The target was holo-[acyl-carrier-protein] synthase from Orientia tsutsugamushi, the enzyme that attaches phosphopantetheine to acyl carrier protein. Its site comprised a helical face and neighbouring strands and loops, mixing hydrophobic side chains with several asparagines.

Target sequence: MIYGIGTDIIHIPRIEQLINKYSTKFINRILGKNEITIYQSLSIKQQTNFVAKRFAGKESVAKAIGTGITSSLLLRDIEILNNNLGKPIVYIPNAAKILLNNIKLTEYKIDISLSDDYPLAIAFTVISASI

Starting nanobody: EVQVVESGGGLVQPGGSLRLSCAASGFISSVDVTFIAWYRQAPGNQHERVAIITTNGNSIYPDSVKGRFTISRDNAKNTGYLQMNSLKSEDTAVYYCARKIIDANRFTETDYWGQGTQVTVSS

Folding the sequences together gives this model.
């Protein structure tokens, strides 16, 4: 059964401007620790696309959960990391896991798809449950 | 349970080369996110990360080893490698492999460390 879906579209030039103006302050608000490691390994062009996709992705995850980004669910607390096959995998913080458990959603799967075609980045998230 | 074993250390003259290996045994899911890093520690010093390679094969090096050290991975063999060229006496240390495994289903991350392998650079 599908519990929720979320989508988000973002203009990559807006992300470029924020990176140029705020530098590491902006990056640290958006990216978690493992994502910062990946970000630092990328070229400057790849870095902008990476941040834009992650921003859109994390917004879409929060929409699928149903809360949006809140004081209890910050962008940097959600991590989206690629596995060995290149598939994006969503990692949510314990506070979000507790929230889903409190609404009796204890067996769930979060799937995400990310895409970009300058100047746009898009994300789509599905949360499904076996019950 | 994942176990990590380093090999390939030894004694080498300045300017020489060594290749360290980091073999993992046990089950590592192909859908997990994995990072492989090499750290070194000389007596009296803190650990220094000398290389890290991401799941997708991108790598980062500190300036102290950039251009001389190369990290790589062979996922089919669950093995990471550190090629060390143009070795200097300052590179003398115990080298540790660390493998971070980020579980896709449980949203957990665990670091697995080897016991270390000695690298000695002296004439």
């Amino acid at each position: 059964m599908i519990y929720g879906i979320g989508t988000d579209i973002i203009h990559i030039p807006r992300i470029e401007q924020l990176i140029n103006k705020y530098s590491t302050k902006f990056i640290n608000r958006i990216l978690g620790k493992n994502e910062i490691t990946i970000y630092q390994s990328l070229s400057i062009k790849q870095q902008t696309n990476f941040v834009a996709k992650r921003f859109a992705g994390k917004e879409s995850v929060a929409k699928a959960i149903g809360t949006g980004i809140t004081s209890s669910l910050l962008l940097r607390d959600i991590e989206i990391l690629n596995n060995n096959l290149g598939k994006p995998i969503v990692y949510i913080p314990n506070a979000a896991k507790i929230l889903l458990n409190n609404i009796k959603l204890t067996e769930y799967k979060i799937d995400i798809s990310l895409s970009d075609d300058y100047p746009l980045a898009i994300a789509f998230t599905v949360i499904s449950a076996s019950i | 349970e994942v176990q990590v074993v380093e090999s390939g250390g030894g004694l080498v003259q300045p300017g020489g080369s060594l290749r360290l290996s980091c073999a993992a045994s046990g089950f590592i899911s192909s859908v997990d996110v994995t990072f492989i890093a090499w750290y070194r520690q000389a007596p009296g010093n803190q650990h220094e990360r000398v290389a890290i390679i991401t799941t997708n094969g991108n790598s980062i090096y500190p300036d102290s080893v950039k251009g001389r050290f190369t990290i790589s991975r062979d996922n089919a063999k669950n093995t990471g490698y550190l090629q060390m060229n143009s070795l200097k006496s300052e590179d003398t240390a115990v080298y540790y492999c660390a493998r971070k495994i980020i579980d896709a289903n449980r949203f957990t991350e665990t670091d697995y460390w080897g016991q270390g392998t000695q690298v000695t650079v002296s004439s």

All structures and binding changes here were predicted by computation, not observed in experiments. Each step was compared with the parent, the best design up to that point. Numbering is sequential along each chain rather than by an antibody scheme, and residues belong to the binder unless marked as the target's.

## Step 1: I60V/K100L/D103S

I60 in CDR2 lay against target T37, Q40 and S41, while K100 and D103 in CDR3 grazed target N34 and Y91, respectively. Engineered into the parent, I60V/K100L/D103S roughly preserved predicted binding. V60 no longer reached target T37, and T34 gained a hydrogen bond to target N84. Small effects may have cancelled, and the start remained the parent.

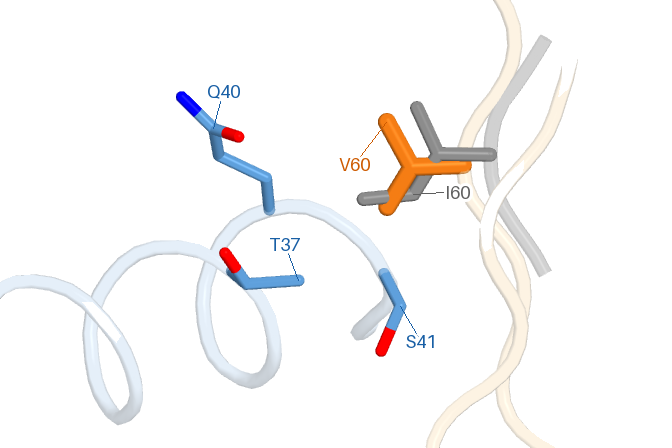
I60V with target T37, Q40 and S41, showing the old side chain in gray, the new one in orange and target residues in blue. The close-ups each come from a single predicted structure, whose polar contacts are dashed; the discussion ignores those that don't recur across predictions.

## Step 2: V33L

V33 in CDR1 nestled among target L81, N83 and Y91. Computed against the parent, V33L was strongly negative for binding. No reliable pose emerged, so contacts could not explain the result, although the longer leucine may not have fitted.

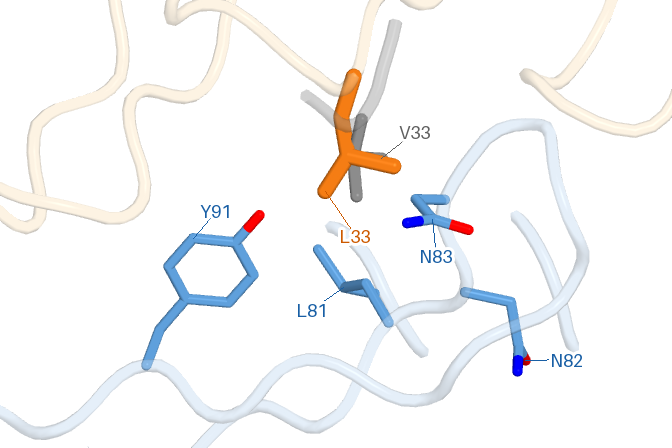
V33L with target L81, N82, N83 and Y91.

## Step 3: S30P/S59A/F107G

S30 brushed target N83 and N84, and S59 brushed target S41. F107 in CDR3 rested on target Y91, I92, P93 and K97, with a backbone hydrogen bond to the last. When S30P/S59A/F107G was introduced, predicted binding improved, and this became the parent.

G107 kept only a faint contact with target Y91, but hydrogen bonds appeared from the V31 backbone to target N83 and from K100 to target N34. Proline may have stiffened CDR1 while glycine let CDR3 settle, though no mutation could be credited alone.

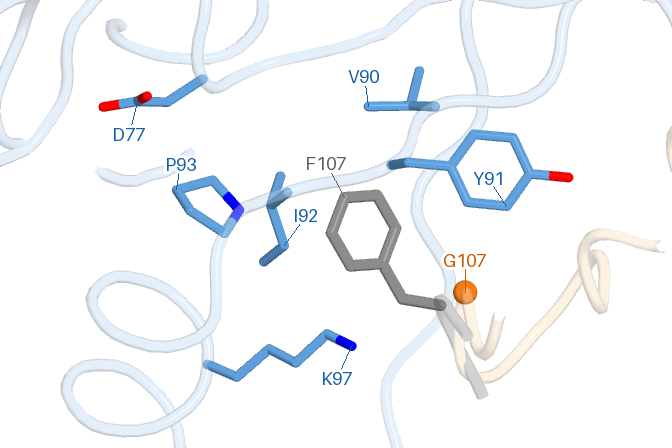
F107G with target D77, V90, Y91, I92, P93 and K97.

## Step 4: D103L

D103 in CDR3 only skimmed target Y91. D103L amounted to a downgrade in predicted binding. Leucine made no more contact than aspartate, and V31 lost its backbone hydrogen bond to target N83. A hydrophobic side chain probably had little to bury here.

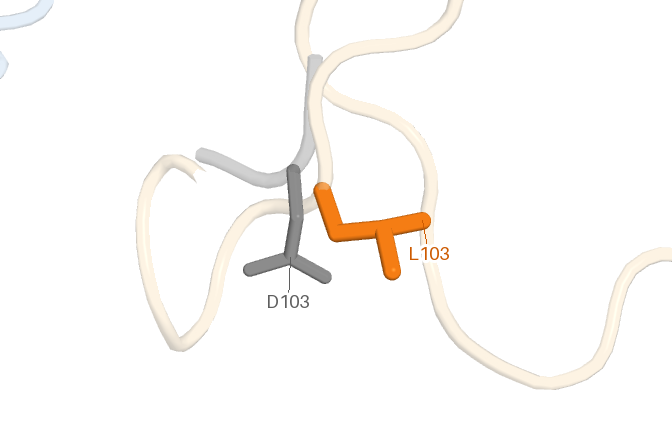
D103L, with no target residue near enough to draw.

## Step 5: N56L

N56 in CDR2 lightly touched target N82 and N83. With N56L, the modelled complex seemed more tightly bound, and the mutation was carried forward. L56 settled against target N82, and framework R73 gained a hydrogen bond to target N84. Leucine probably supplied closer packing, which even a polar neighbour can accept.

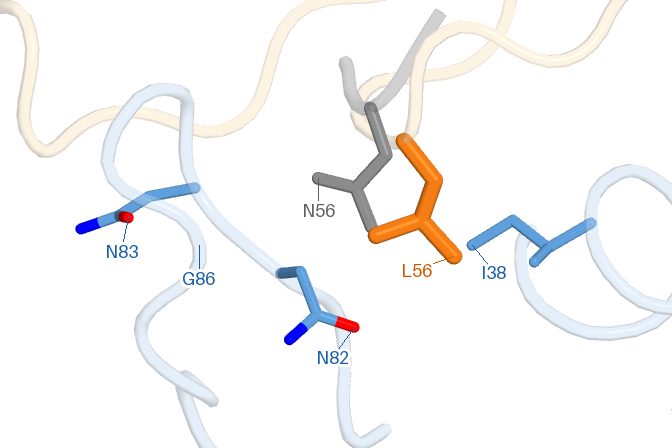
N56L with target I38, N82, N83 and G86.

## Step 6: A104W

A104 in CDR3 sat just within reach of target I89 and Y91. Built into the parent, A104W greatly loosened predicted binding. Tryptophan leaned on target I89, but T34 and R73 lost hydrogen bonds to target N84, as did T55 to the backbone of target N82. The bulky ring may have shifted the whole binder.

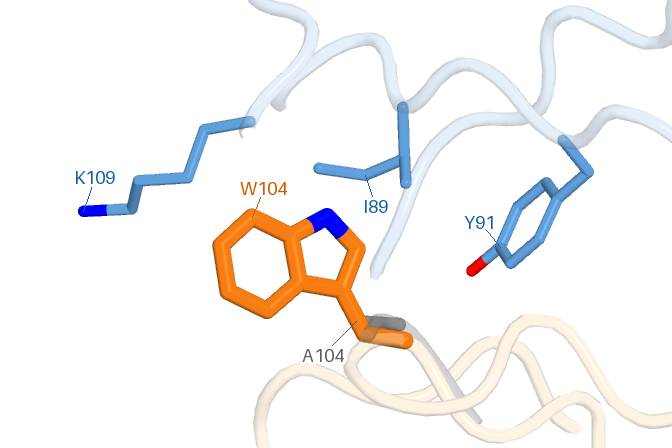
A104W with target I89, Y91 and K109.

## Step 7: N58L

N58 in CDR2 lay against target S41. The computed outcome of N58L was strongly negative for binding. Leucine contacted target L42 instead, and the T55 and R73 hydrogen bonds to target N82 and N84 disappeared. Moving toward a greasier partner may have pulled CDR2 out of place.

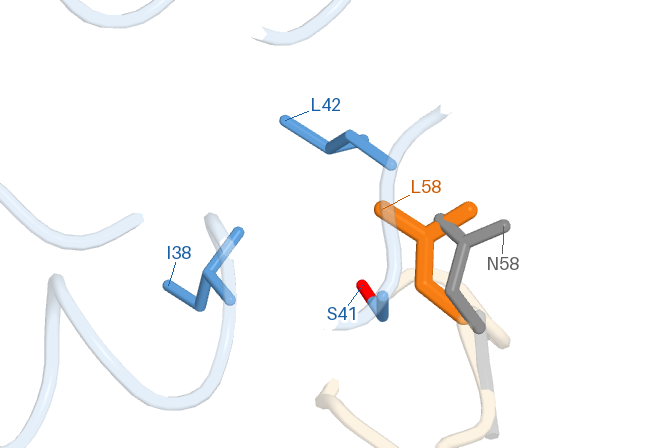
N58L with target I38, S41 and L42.

## Step 8: E109T

E109 in CDR3 hydrogen-bonded to target N34, close to the like charge of target E79. When E109T was introduced, predicted binding declined sharply. Threonine only grazed target N34, and V33 lost its packing against target Y91. Glutamate's reach and hydrogen bond apparently outweighed any repulsion.

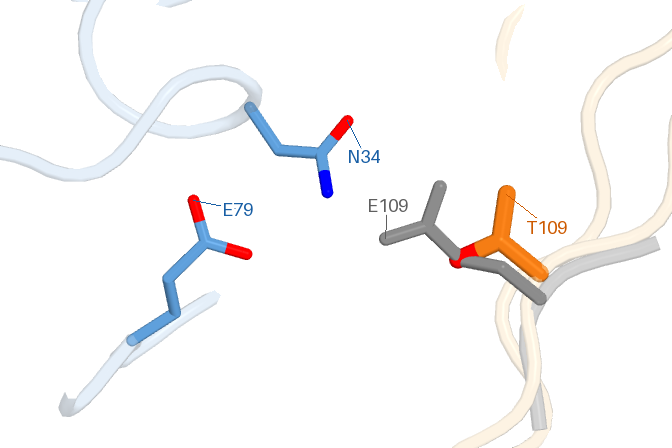
E109T with target N34 and E79.

## Step 9: I60N

I60 spanned T37, Q40 and S41 on the target helix. I60N was a downgrade to modelled binding. Asparagine stayed against target S41 and hydrogen-bonded to the backbone of target Q40, but let go of target T37. The new bond probably did not repay the lost hydrophobic contact.

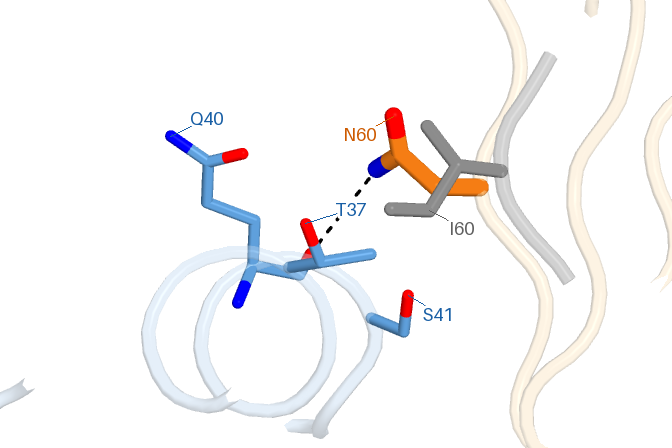
I60N with target T37, Q40 and S41.

## Step 10: V31N

V31 in CDR1 held target N83 through a backbone hydrogen bond. With V31N, the predicted complex seemed far more tightly bound, and it became the parent.

N31 hydrogen-bonded to target N83, plausibly a good match because amides can both donate and accept. CDR3 also shifted: I102 traded its backbone bond to target Y91 for packing against target L81, A104 met target Y91, and the R106 backbone bonded to target N94. The gain may therefore have involved both loops.

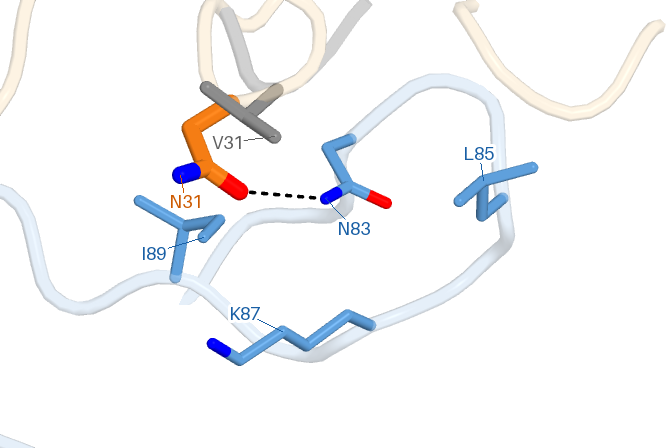
V31N with target N83, L85, K87 and I89.

## Step 11: D103E

D103 still had only marginal contact with target Y91. Engineered into the parent, D103E loosened predicted binding. Glutamate added no contact, and the three CDR3 contacts just described as gains were lost. Since the charge was unchanged and leucine had also fared worse, the loop may prefer a short residue, consistent with serine in the neutral step 1.

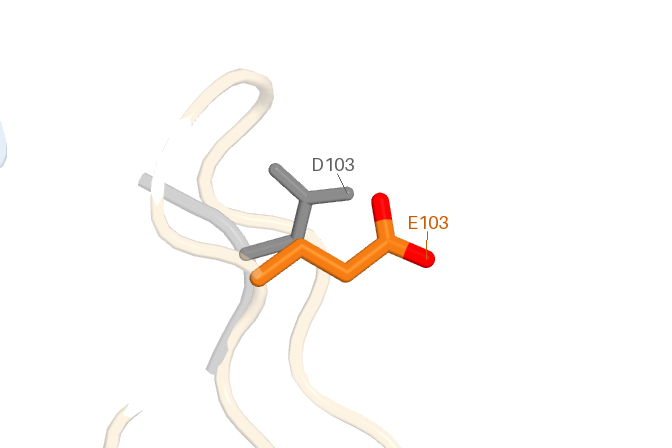
D103E, with no target residue near enough to draw.

## Step 12: G107W

G107 shared a backbone-to-backbone hydrogen bond with target N94. Computed against the parent, G107W was strongly unfavorable for binding. Tryptophan lay on target E79 and Y91, while N58 and I60 lost their packing against target S41 and T37, respectively. Fitting the ring may have levered CDR2 off the helix.

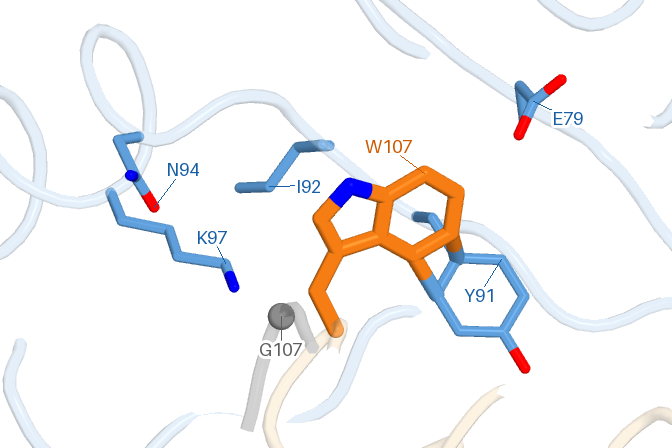
G107W with target E79, Y91, I92, N94 and K97.

## Step 13: A104M

A104 now rested against target Y91. When A104M was introduced, predicted binding fell steeply. Methionine spread across target L81, I89, V90 and Y91, yet N31 lost its bond to target N83, V33 left target I89, and F35 left target N34. As with tryptophan, extra bulk here seemed to buy local contact at the expense of the wider interface.

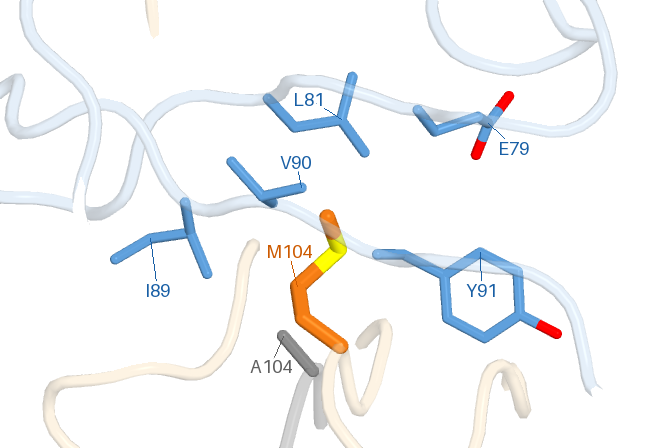
A104M with target E79, L81, I89, V90 and Y91.

## Step 14: E109I

In this parent, E109 hydrogen-bonded to target N34 and Y91, still near target E79. E109I was a large downgrade to predicted binding. Isoleucine, whose side chain cannot form such bonds, merely brushed target N34. Together with E109T, this suggested a need for both length and polarity.

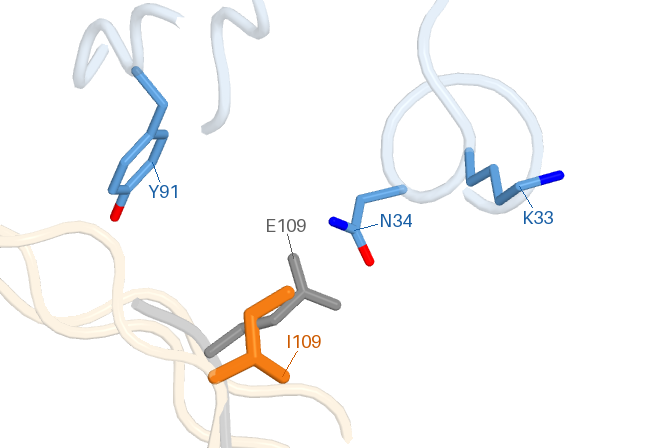
E109I with target K33, N34 and Y91.

## Step 15: N31E/I60V/N105S

N31 hydrogen-bonded to target N83, I60 covered target T37, Q40 and S41, and N105 grazed target K97. With N31E/I60V/N105S, the modelled complex seemed more loosely bound. E31 only skimmed target N83 and I89, V60 fell short of target T37, and S105 had no lasting contact. Either the lost bond or the lost packing could have contributed.

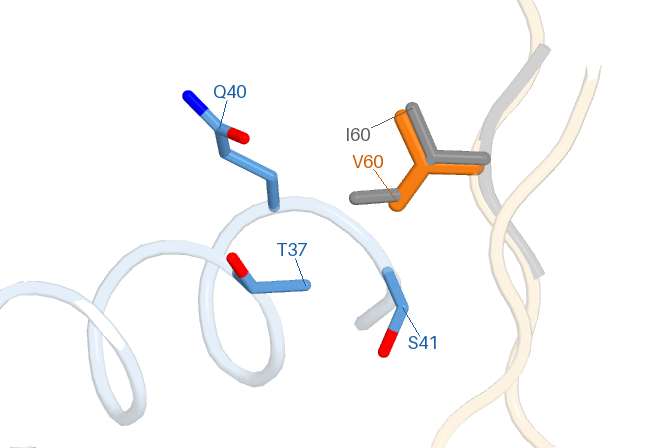
I60V with target T37, Q40 and S41.

## Step 16: N31F/I60V/R106K

N31 and I60 began with those same contacts, and the R106 backbone bonded to target N94. Built into the parent, N31F/I60V/R106K weakened predicted binding. F31 lay against target L85, V60 again missed target T37, and the K106 backbone bonded to target K97. Removing the N31 amide was a plausible cause, but it was not isolated.

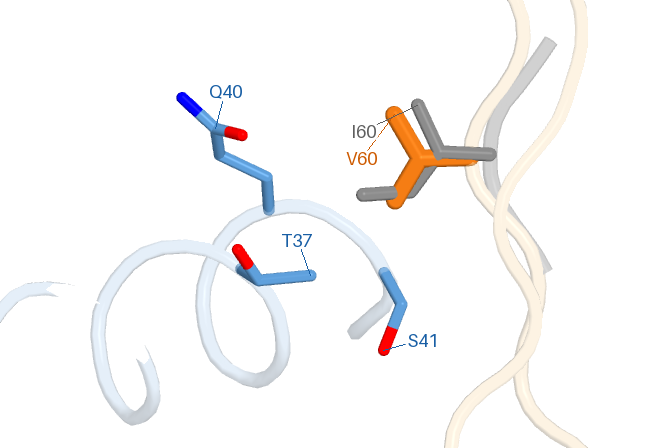
I60V with target T37, Q40 and S41.

## Step 17: P30N/T54H/A104M

The P30 backbone bonded to target N83, T54 sat against target I38, and A104 against target Y91. The computed outcome of P30N/T54H/A104M was strongly negative for binding. N30 and H54 kept the old contacts, and H54 added a hydrogen bond to target S41. M104 again covered the strands, while V33 and I102 lost target I89 and L81. Methionine was the likeliest cause, given its effect alone in step 13.

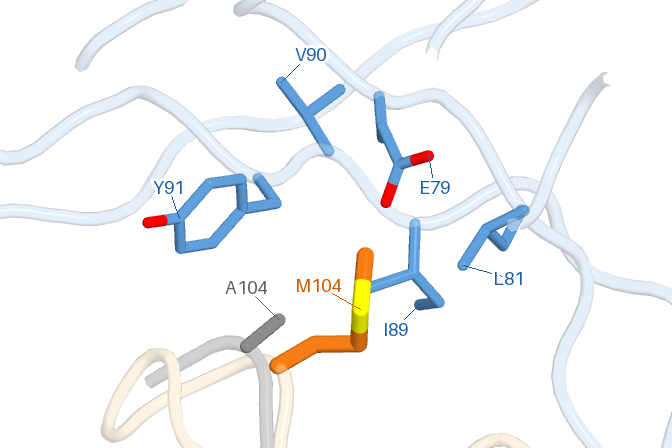
A104M with target E79, L81, I89, V90 and Y91.

## Step 18: I60N

I60 still lay across target T37, Q40 and S41. When I60N was introduced into the parent now carrying N31, predicted binding declined. Asparagine again bonded to the backbone of target Q40 and gave up target T37, and K100 lost its bond to target N34. The same result in two backgrounds supported a preference for hydrophobic packing here.

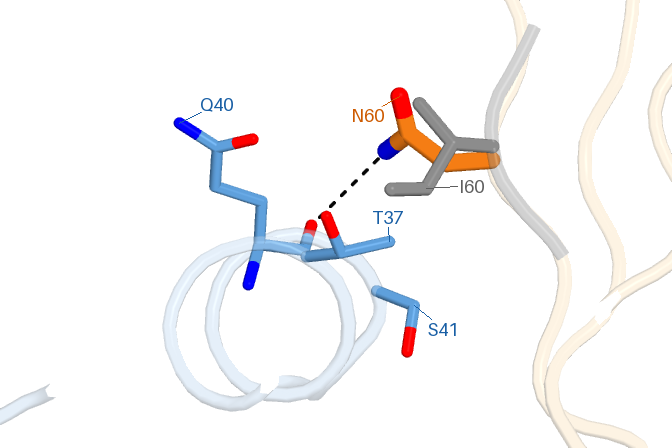
I60N with target T37, Q40 and S41.

## What the target favored

The best design came from step 10. It carried S30P/V31N/N56L/S59A/F107G and was predicted to bind far better than the start, with a confidently modelled interface.

Final sequence: EVQVVESGGGLVQPGGSLRLSCAASGFISPNDVTFIAWYRQAPGNQHERVAIITTLGNAIYPDSVKGRFTISRDNAKNTGYLQMNSLKSEDTAVYYCARKIIDANRGTETDYWGQGTQVTVSS

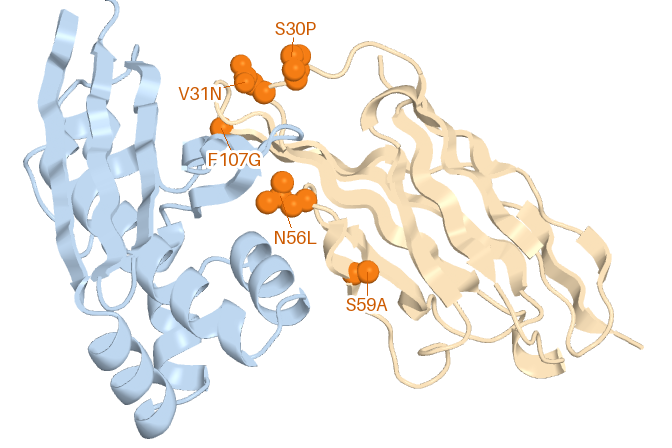
The final complex, with the target in pale blue, the binder in pale orange and side chains that differ from the start as orange spheres.

Along target N82 to N84, the predictions favored a hydrogen-bonding asparagine at binder position 31 and leucine at 56, supported by P30, T55 and N75. On the target helix, where F35, I52 and T54 also sat, they favored asparagine at 58 and isoleucine at 60, which reached target T37.

Around target L81, I89 and Y91, they favored compact V33 and A104 alongside I102. They also favored a short residue at 103, glycine at 107 with its backbone bonded to target N94, and glutamate at 109 bonded to target N34 and Y91.

The predictions argued against added bulk at 33, 104 or 107, leucine at 58, and giving up the hydrogen bonds of E109 to avoid a nearby like charge. Larger side chains that gained contacts locally often cost others across the interface.